Target, human Toll-like receptor 5 (TLR5): YKYDAYLCFSSKDFTWVQNALLKHLDTQYSDQNRFNLCFEERDFVPGENRIANIQDAIWNSRKIVCLVSRHFLRDGWCLEAFSYAQGRCLSDLNSALIMVVVGSLSQYQLMKHQSIRGFVQKQQYLRWPEDLQDVGWFLHKLSQQI

Starting binder, a nanobody (VHH): EVQLVESGGGLVQPGGSLRLSCAASGFTFSDYAMGWFRQAPGQEREFVALISRSGGSTDYSDSAKGRFTISRDNAKNTVYLQMNSLKPEDTGVYFCAAVEYIYDSSGTYDYWGQGTQVTVSS

In silico complex, binder last:
């Protein structure tokens, strides 16, 4: 695989993704970090078809991490990427898709979205912590799943 | 339009108490963690206290621990800072701030208030 993981998130969440995840996980942000990550703002080819970029990112990455916020759920491209990544996982890798819930989203709110409903029903997701003291533990746990 | 409006600042003697309030509007208050910061003249803004969106978790700077209490009332869209045993070193402009997803105490917050002055006379 070209990448350890593709991070799929709404552009409205980019500042959080950069400060909370990329600075701690991505090798291009620090040589002390573990993973070669892919994300749209840096790694997508300008001028190419966006669906093609999403599909290439999914197939060239060992893992797909979907950062499901209320912004993600309002973004048709993010939901399409989630559905496409699920299709890849059915063939050989049951754990290739990692779902991370971010922000104030209840299980009932998440269940309203058909694309993610299977993961939500099985409680097959991580939740970004509400307590600052748990952020380090969360990053460790996410790193072990990647 | 998002607004955070601080109130309750003033002049107090050392050892006294103040209760700061921050009224929020223009966003869903219960979706945001809330923090208090302070800035003394000629110094950088420093973290004081943080409360999770539900109110179930709090964090404090070393200087605030044991003397200050952060709380929130999601029905009133308001966050509070109860400041007890005030010292001259606590003098400064106190700001409330809001962030949707917590990642560190000193990080970038999404919204900031204009501040309220707290002066502890020596």
């Amino acid at each position: 695989y070209k990448y350890d993981a593709y991070l799929c998130f709404s552009s409205k969440d980019f500042t959080w993704v950069q400060n909370a995840l990329l600075k701690h996980l991505d090798t291009q942000y620090s040589d002390q970090n573990r993973f070669n990550l892919c994300f749209e703002e840096r790694d997508f080819v300008p001028g190419e078809n966006r669906i093609a970029n999403i599909q290439d990112a999914i197939w060239n990455s060992r893992k797909i991490v979907c950062l499901v916020s209320r912004h993600f759920l309002r973004d048709g491209w993010c939901l399409e990427a989630f559905s496409y990544a699920q299709g890849r996982c059915l063939s050989d890798l049951n754990s290739a898709l990692i779902m991370v819930v971010v922000g104030s989203l209840s299980q009932y709110q998440l269940m309203k979205h058909q694309s993610i409903r299977g993961f939500v029903q099985k409680q097959q997701y991580l939740r970004w912590p509400e307590d600052l003291q748990d952020v380090g533990w969360f990053l460790h746990k996410l790193s072990q799943q990647i | 339009e998002v607004q955070l409006v601080e109130s309750g600042g003033g002049l107090v003697q050392p050892g006294g108490s103040l209760r700061l309030s921050c009224a929020a509007s223009g966003f869903t208050f219960s979706d945001y963690a809330m923090g208090w910061f302070r800035q003394a003249p000629g110094q950088e803004r420093e973290f004081v206290a943080l409360i999770s969106r539900s109110g179930g978790s709090t964090d404090y700077s070393d200087s605030a621990k044991g003397r200050f209490t952060i709380s929130r009332d999601n029905a009133k869209n308001t966050v509070y800072l109860q400041m007890n045993s005030l010292k001259p070193e606590d003098t400064g402009v106190y700001f409330c701030a809001a962030v949707e997803y917590i990642y560190d105490s000193s990080g970038t917050y999404d919204y900031w208030g204009q501040g309220t002055q707290v002066t502890v006379s020596s």

The site combines target helix residues (D13, T15, W16, N19, A20, R70, H71, L132 and V135), the strand residue V102, and loop residues (S69, G103, S104 and W128 to D131). At the outset, the binder's CDR1 meets target R70 and S104, CDR2 gathers around target E130 and D131, and CDR3 lies against target W16 and its surroundings. Numbering is sequential along each chain shown, not by an antibody scheme, and all substitutions are in the binder. Every structure and effect is a computational prediction, with nothing measured in a laboratory. Each mutant is made from, and compared with, the best design so far, called the incumbent.

Mutant 1 carries S52T and R53W in CDR2 and is predicted to bind slightly more tightly than the starting design. T52 keeps the serine's hydrogen bond and packing with target E130. At position 53, a salt bridge to target E130 and a hydrogen bond to the target G103 backbone give way to an indole resting on G103, S104 and E130. The broad ring may make up for the lost polar contacts, although neither substitution is tested alone. Both are carried forward.

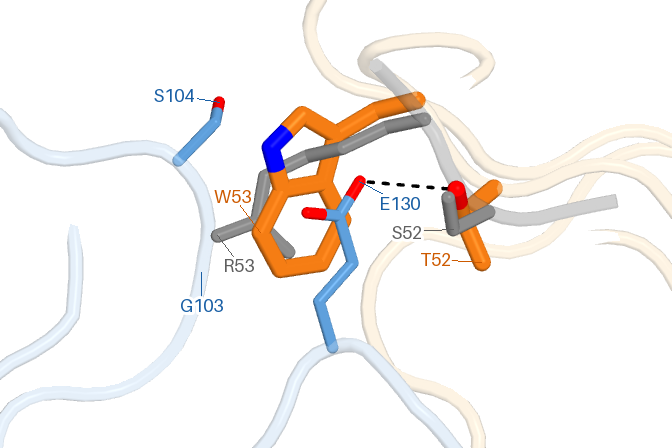
R53W and S52T, with old side chains in gray, new ones in orange, and target G103, S104 and E130 in blue. Only one of the repeated predictions is pictured each time, with dashes for its possible hydrogen bonds; only those that persist from model to model count as bonds in the text.

With S30D in CDR1 and the reversion T52S, mutant 2 is a better predicted binder and becomes the incumbent. Position 30 only grazes target S104 as either residue, and position 52 holds target E130 as before, so the local contacts do not explain the gain. Elsewhere, binder Y103 recovers a hydrogen bond to target N19 that mutant 1 had lost.

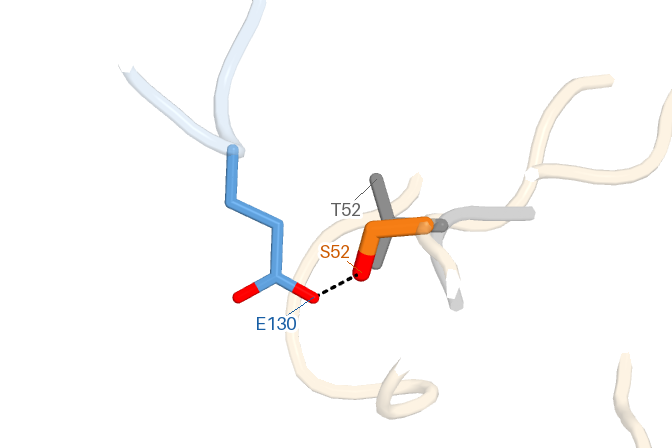
T52S beside target E130.

Mutant 3 combines D30S with E100T in CDR3, and predicted affinity falls sharply. Binder E100 hydrogen-bonds to target H71, despite lying near the like charge of target D13, whereas T100 makes no lasting contact. Threonine is probably too short to reach this polar patch, though the loss of D30 may contribute.

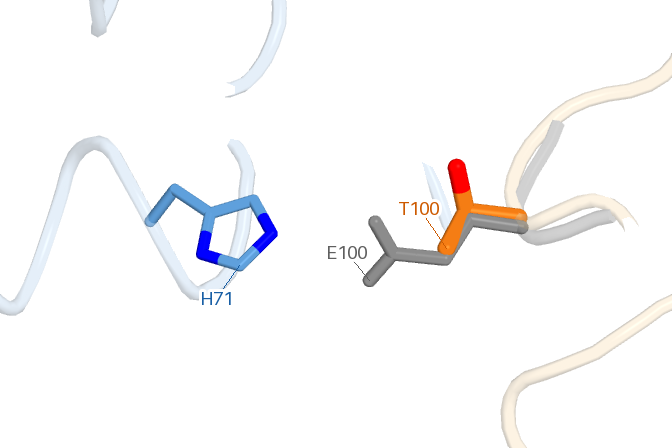
E100T near target H71.

Mutant 4, with D30S and the CDR2 substitutions S57T and D59Y, is predicted to bind slightly more weakly. T57 sits against target D131 much as serine does. Where D59 only brushes target L132, Y59 packs against it and hydrogen-bonds to its backbone and to target D131. These added contacts bring no net benefit in this combination.

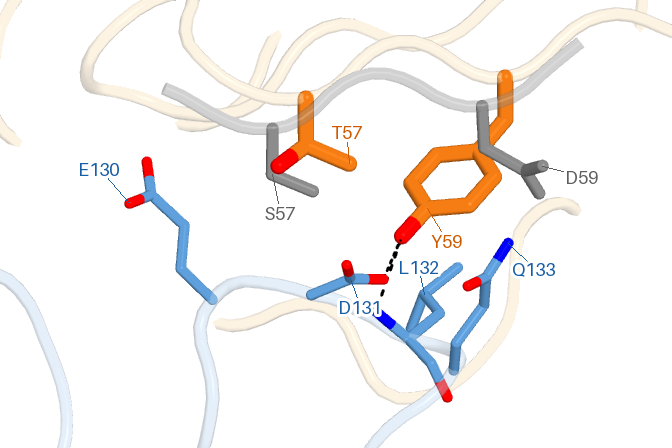
D59Y and S57T with target E130, D131, L132 and Q133.

In mutant 5, D30S together with Y103F in CDR3 is predicted to be harmful. Removing the tyrosine hydroxyl removes the hydrogen bond to target N19, while the ring still lies on target N19 and A20 and now also meets W16. The hydroxyl may matter at this partly polar surface, but its effect is not separated here from that of D30S.

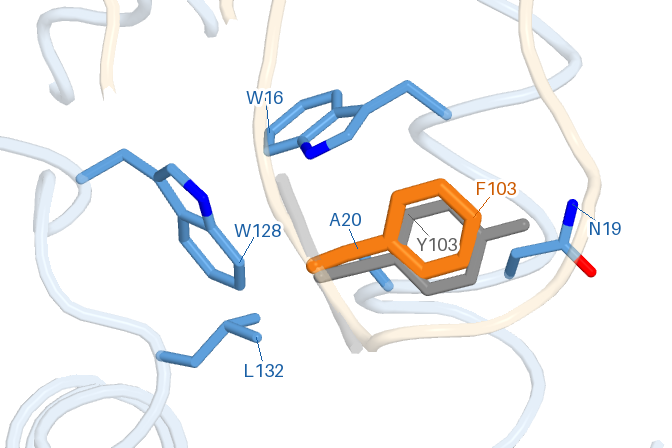
Y103F among target W16, N19, A20, W128 and L132.

Pairing D30S with S54T in CDR2 makes mutant 6 a slightly poorer predicted binder. T54 preserves both the backbone and side-chain hydrogen bonds to target E130 and adds packing against it. The extra methyl group seems to fit, and the small loss could stem from either substitution.

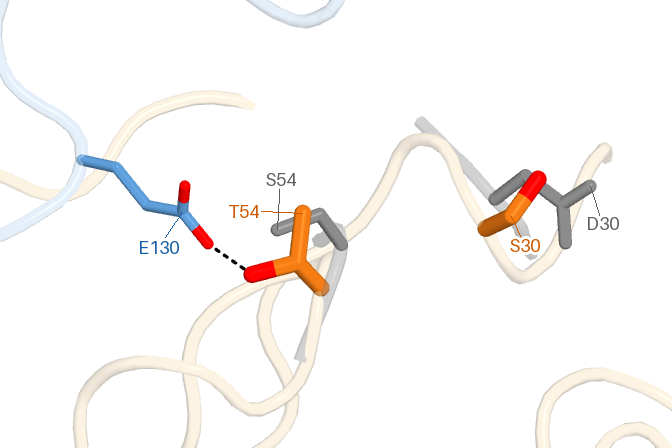
S54T and D30S, shown with target E130.

Mutant 7 carries D30S and A33H, both in CDR1, and predicted affinity rises. Alanine has no stable contact with the target, while histidine just reaches target E130. Binder Y101 gains packing on target S69, and binder E100 loses both its closeness to target D13 and its bond to H71. The bond from binder Y103 to target N19 also goes. Since D30S has so far accompanied only losses, the larger residue at 33 is the likelier source of the gain. The new incumbent differs from the start by A33H and R53W.

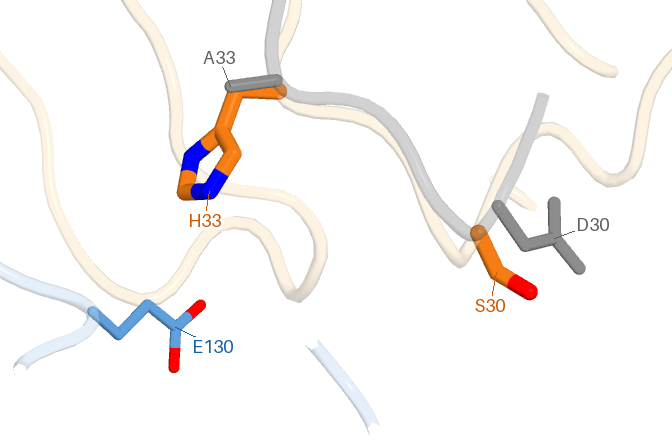
D30S and A33H, shown with target E130.

Mutant 8, bearing H33A and A98R at the base of CDR3, is predicted to bind far more weakly. The reversion removes the light contact with target E130, and neither alanine nor arginine at 98 engages the target steadily. The contacts do not account for so large a loss; a bulky, charged residue here might disturb the support of the loop.

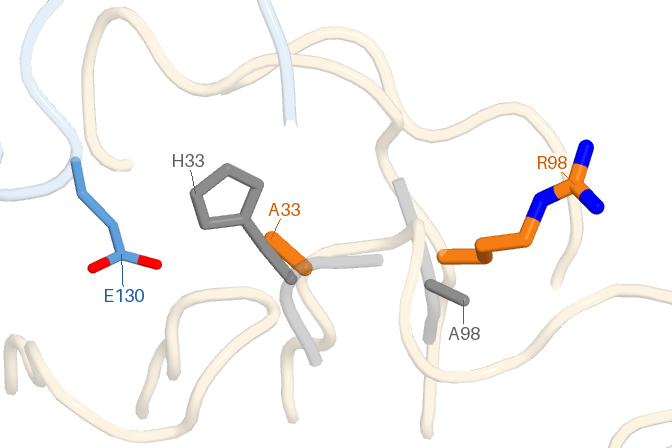
H33A and A98R, shown with target E130.

Predicted affinity falls steeply with H33A and S57R in mutant 9. S57 hydrogen-bonds to and packs against target D131, whereas R57 forms a salt bridge with it and leans on target E130. Meanwhile, binder S54 loses its backbone hydrogen bond to E130. Although the charges are complementary, the long side chain may unsettle the close fit of CDR2, adding to any cost of losing H33.

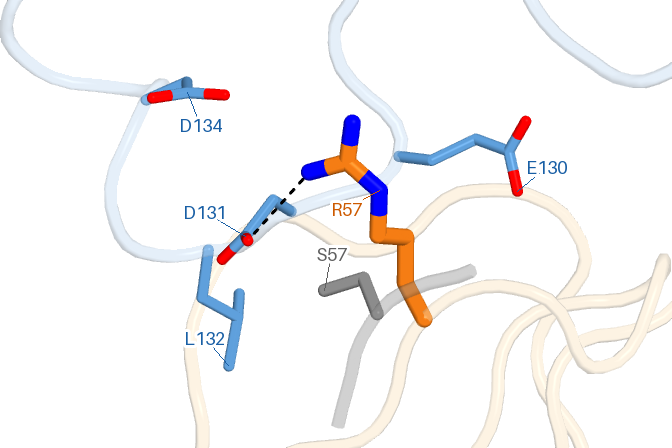
S57R with target E130, D131, L132 and D134.

Mutant 10 carries Y103F alone and is a much poorer predicted binder. The incumbent's tyrosine lies against target W16, N19 and A20, and phenylalanine keeps only the latter two. This isolates a preference for tyrosine, but its basis is unclear: no hydrogen bond to N19 is present to be lost here, and F103 does touch W16 in mutant 5, which also fares worse.

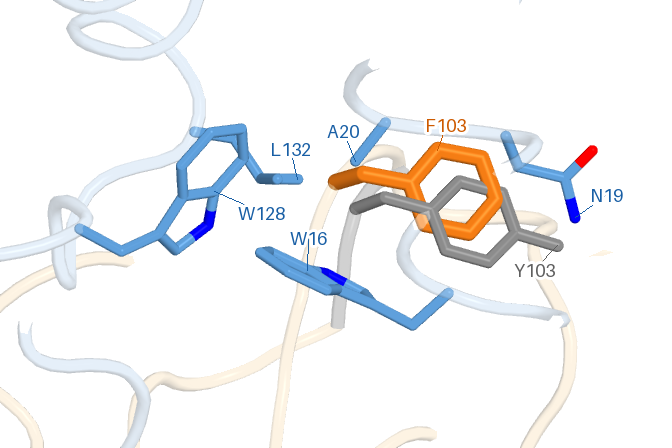
Y103F with target W16, N19, A20, W128 and L132.

The combination of H33A and the CDR3 substitution S105L in mutant 11 is predicted to be harmful. Leucine turns a glancing contact with target L132 into packing, a reasonable match of two hydrophobic side chains. Position 33, however, no longer reaches target E130, and binder Y101 leaves target S69. The reversion could explain the loss, so the effect of leucine itself is unresolved.

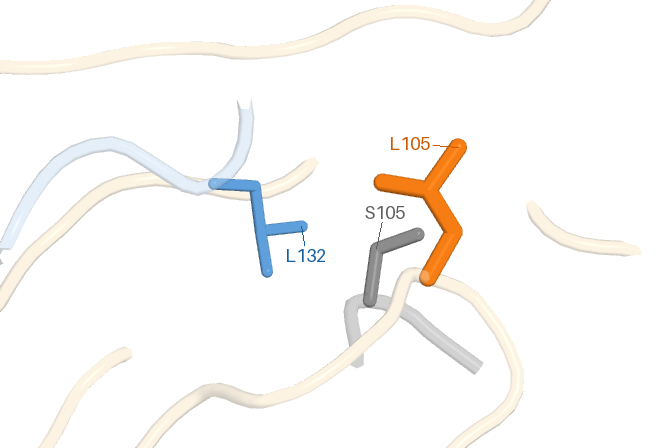
S105L next to target L132.

Mutant 12 joins H33A to I102R in CDR3 and is predicted to bind much more weakly. R102 retains the backbone hydrogen bond to target W128 and the packing on target L132, but loses a backbone hydrogen bond to target W16. The salt bridge between binder E100 and target R70 also disappears. A flexible, charged side chain probably suits this nonpolar spot less well than isoleucine, although H33A may share the blame.

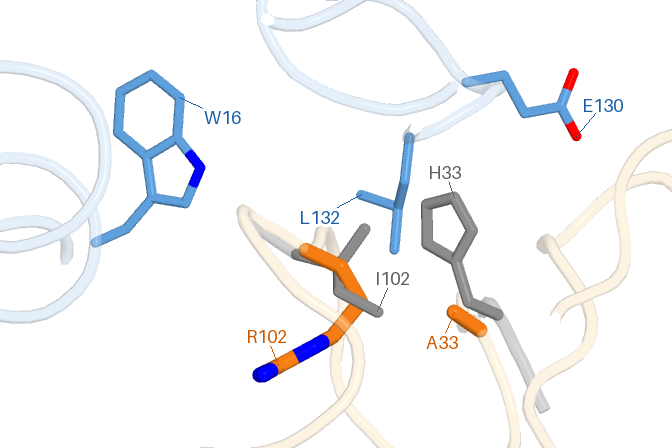
I102R and H33A with target W16, E130 and L132.

Mutant 13 introduces H33Y along with D104E and T108E in CDR3, and it is predicted to bind more tightly. Where histidine only skims target E130, tyrosine packs against it and hydrogen-bonds to its backbone. Binder E104, like the aspartate before it, is marginal to target L132, and E108 comes just within reach of target T15. Binder D31 and W53 gain packing on target R70 and G103, respectively. The longer reach of tyrosine is the most evident explanation, though it is not isolated. All three substitutions pass into the incumbent.

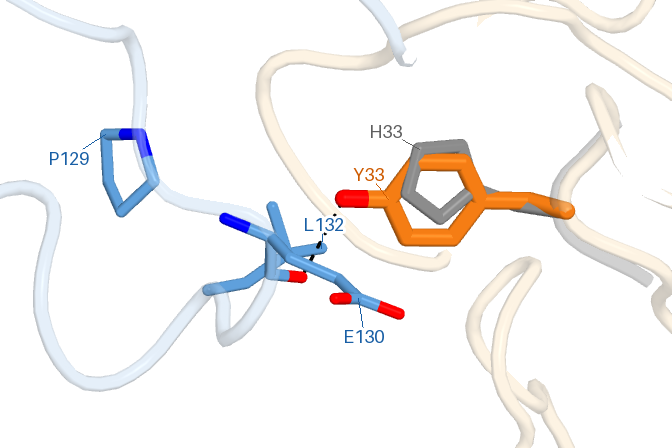
H33Y with target P129, E130 and L132.

S105A and S106T, the CDR3 substitutions of mutant 14, are predicted to be harmless but bring no clear gain, so the incumbent stays. Position 105 remains at the fringe of target L132, and position 106 has no persistent contact as either residue. This stretch appears to tolerate conservative changes.

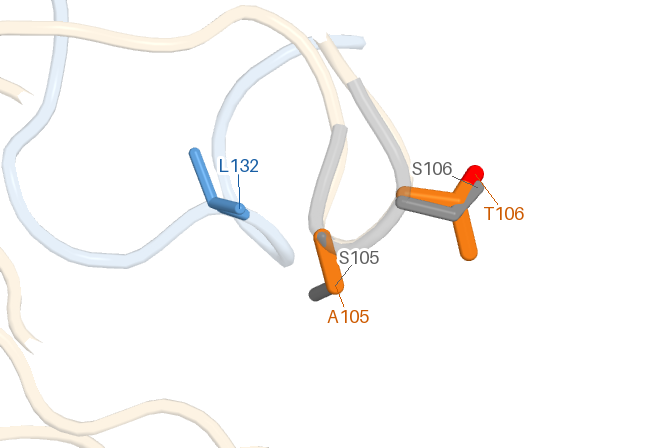
S105A and S106T, shown with target L132.

In mutant 15, with Y33A, E104D and E108Y, predicted affinity falls slightly. A33 gives up the hydrogen bond and packing with target E130, while binder position 104 stays peripheral. Y108 settles against target T15, and binder L50 gains contact with target L132. This new packing may partly offset the removal of Y33.

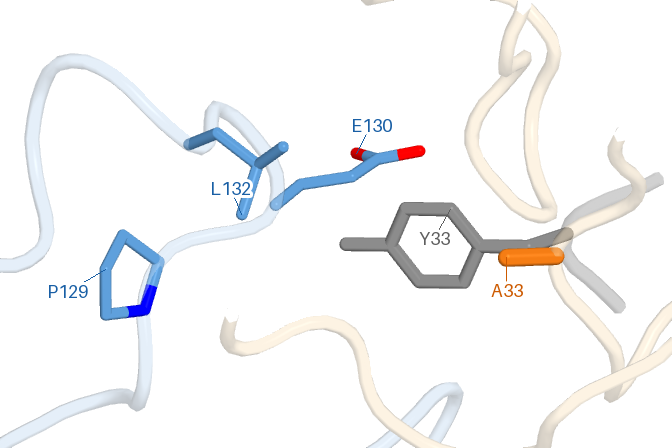
Y33A with target P129, E130 and L132.

Mutant 16 alters all three CDRs through Y33T, W53N and Y103W, and is a far poorer predicted binder. T33 loses hold of the target, and N53 exchanges the broad packing of tryptophan for a hydrogen bond to target S104. Binder S52 also lets go of target E130, while W103 keeps target W16 and N19 but loses A20. The stripping of contacts around E130 is a plausible cause, but the loss cannot be divided among the substitutions.

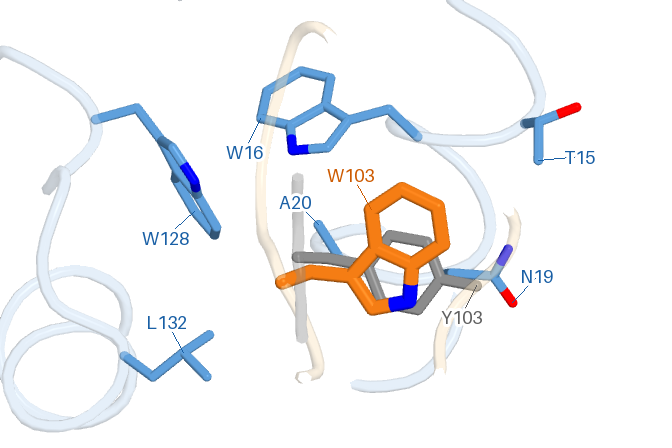
Y103W among target T15, W16, N19, A20, W128 and L132.

Predicted affinity is essentially unchanged by G56K in CDR2 and E108H in mutant 17, and the incumbent is retained. Lysine, like glycine, hardly meets target E130 and forms no salt bridge. H108 packs against target T15, and binder Y33 and L50 against target L132. Binder E100 trades its salt bridge with target R70 for a hydrogen bond to H71. These gains and losses may roughly cancel.

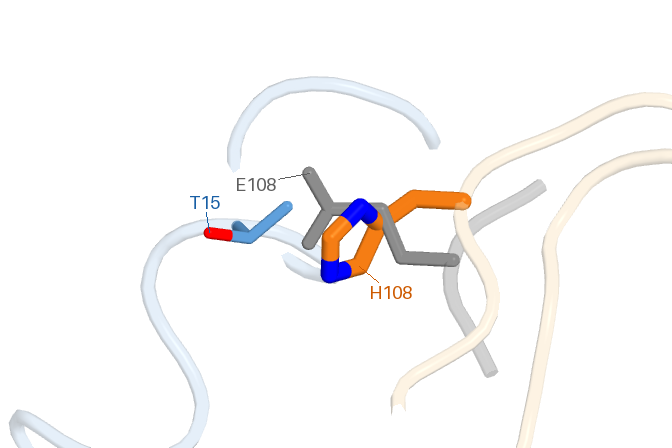
E108H beside target T15.

Mutant 18 carries Y33A, E104D and E108Q and is predicted to bind more weakly. The grip of Y33 on target E130 is again lost, and Q108 makes only faint contact with target T15 and N19. This sequence differs from mutant 15 only at 108, which suggests that, with alanine at 33, a ring resting on T15 serves somewhat better than glutamine.

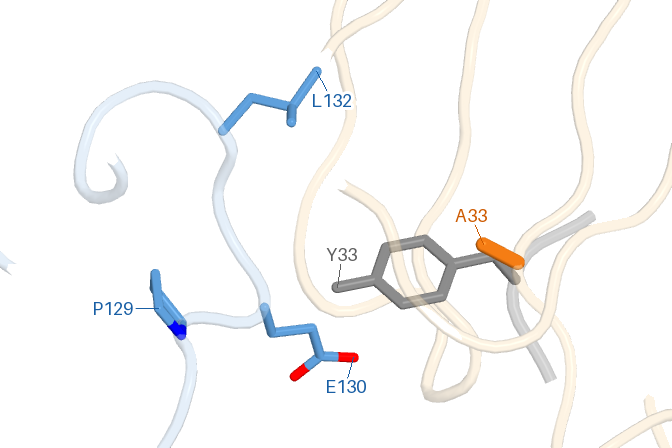
Y33A beside target P129, E130 and L132.

The best design overall is mutant 13, which differs from the start by A33Y, R53W, D104E and T108E. It is a far better predicted binder than the starting nanobody, and its interface is modelled with confidence.

Final binder: EVQLVESGGGLVQPGGSLRLSCAASGFTFSDYYMGWFRQAPGQEREFVALISWSGGSTDYSDSAKGRFTISRDNAKNTVYLQMNSLKPEDTGVYFCAAVEYIYESSGEYDYWGQGTQVTVSS

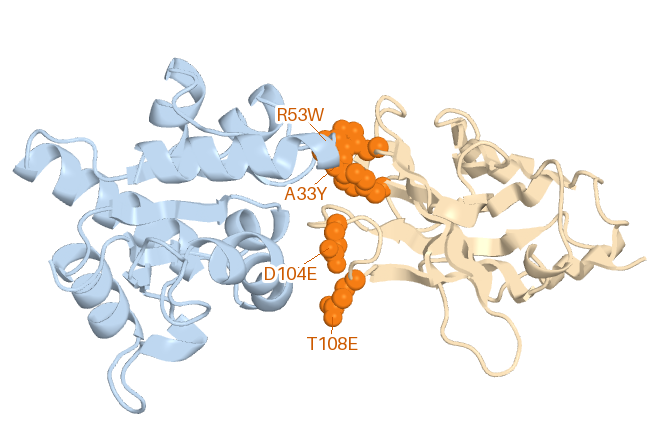
The whole final complex, with the target in pale blue, the binder in pale orange, and side chains that differ from the start as orange spheres.

The predictions favor a binder that surrounds target E130 and D131 with aromatic and small polar side chains. Binder Y33 reaches the backbone of target E130, W53 covers target G103, S104 and E130, and serines at 52, 54 and 57 supply hydrogen bonds to the acidic pair. Acidic residues at binder positions 31 and 100 pair with target R70. In CDR3, the best design keeps Y101 bonded to target D13 and lying against W16, S69, V102 and G103, a hydrophobic I102 on target L132 with its backbone bonded to W128, and tyrosine at 103 over target W16, N19 and A20. Binder positions 56, 104 to 106 and 108 appear more permissive.

The clearest substitution to avoid is Y103F. With less certainty, because they occur only in combinations, the predictions also disfavor small residues at 33, asparagine at 53, threonine at 100, tryptophan at 103, and arginine at 57, 98 or 102. Matching the target's acidic patch with positive charge, or simply adding contacts at the rim, does not reliably raise predicted affinity.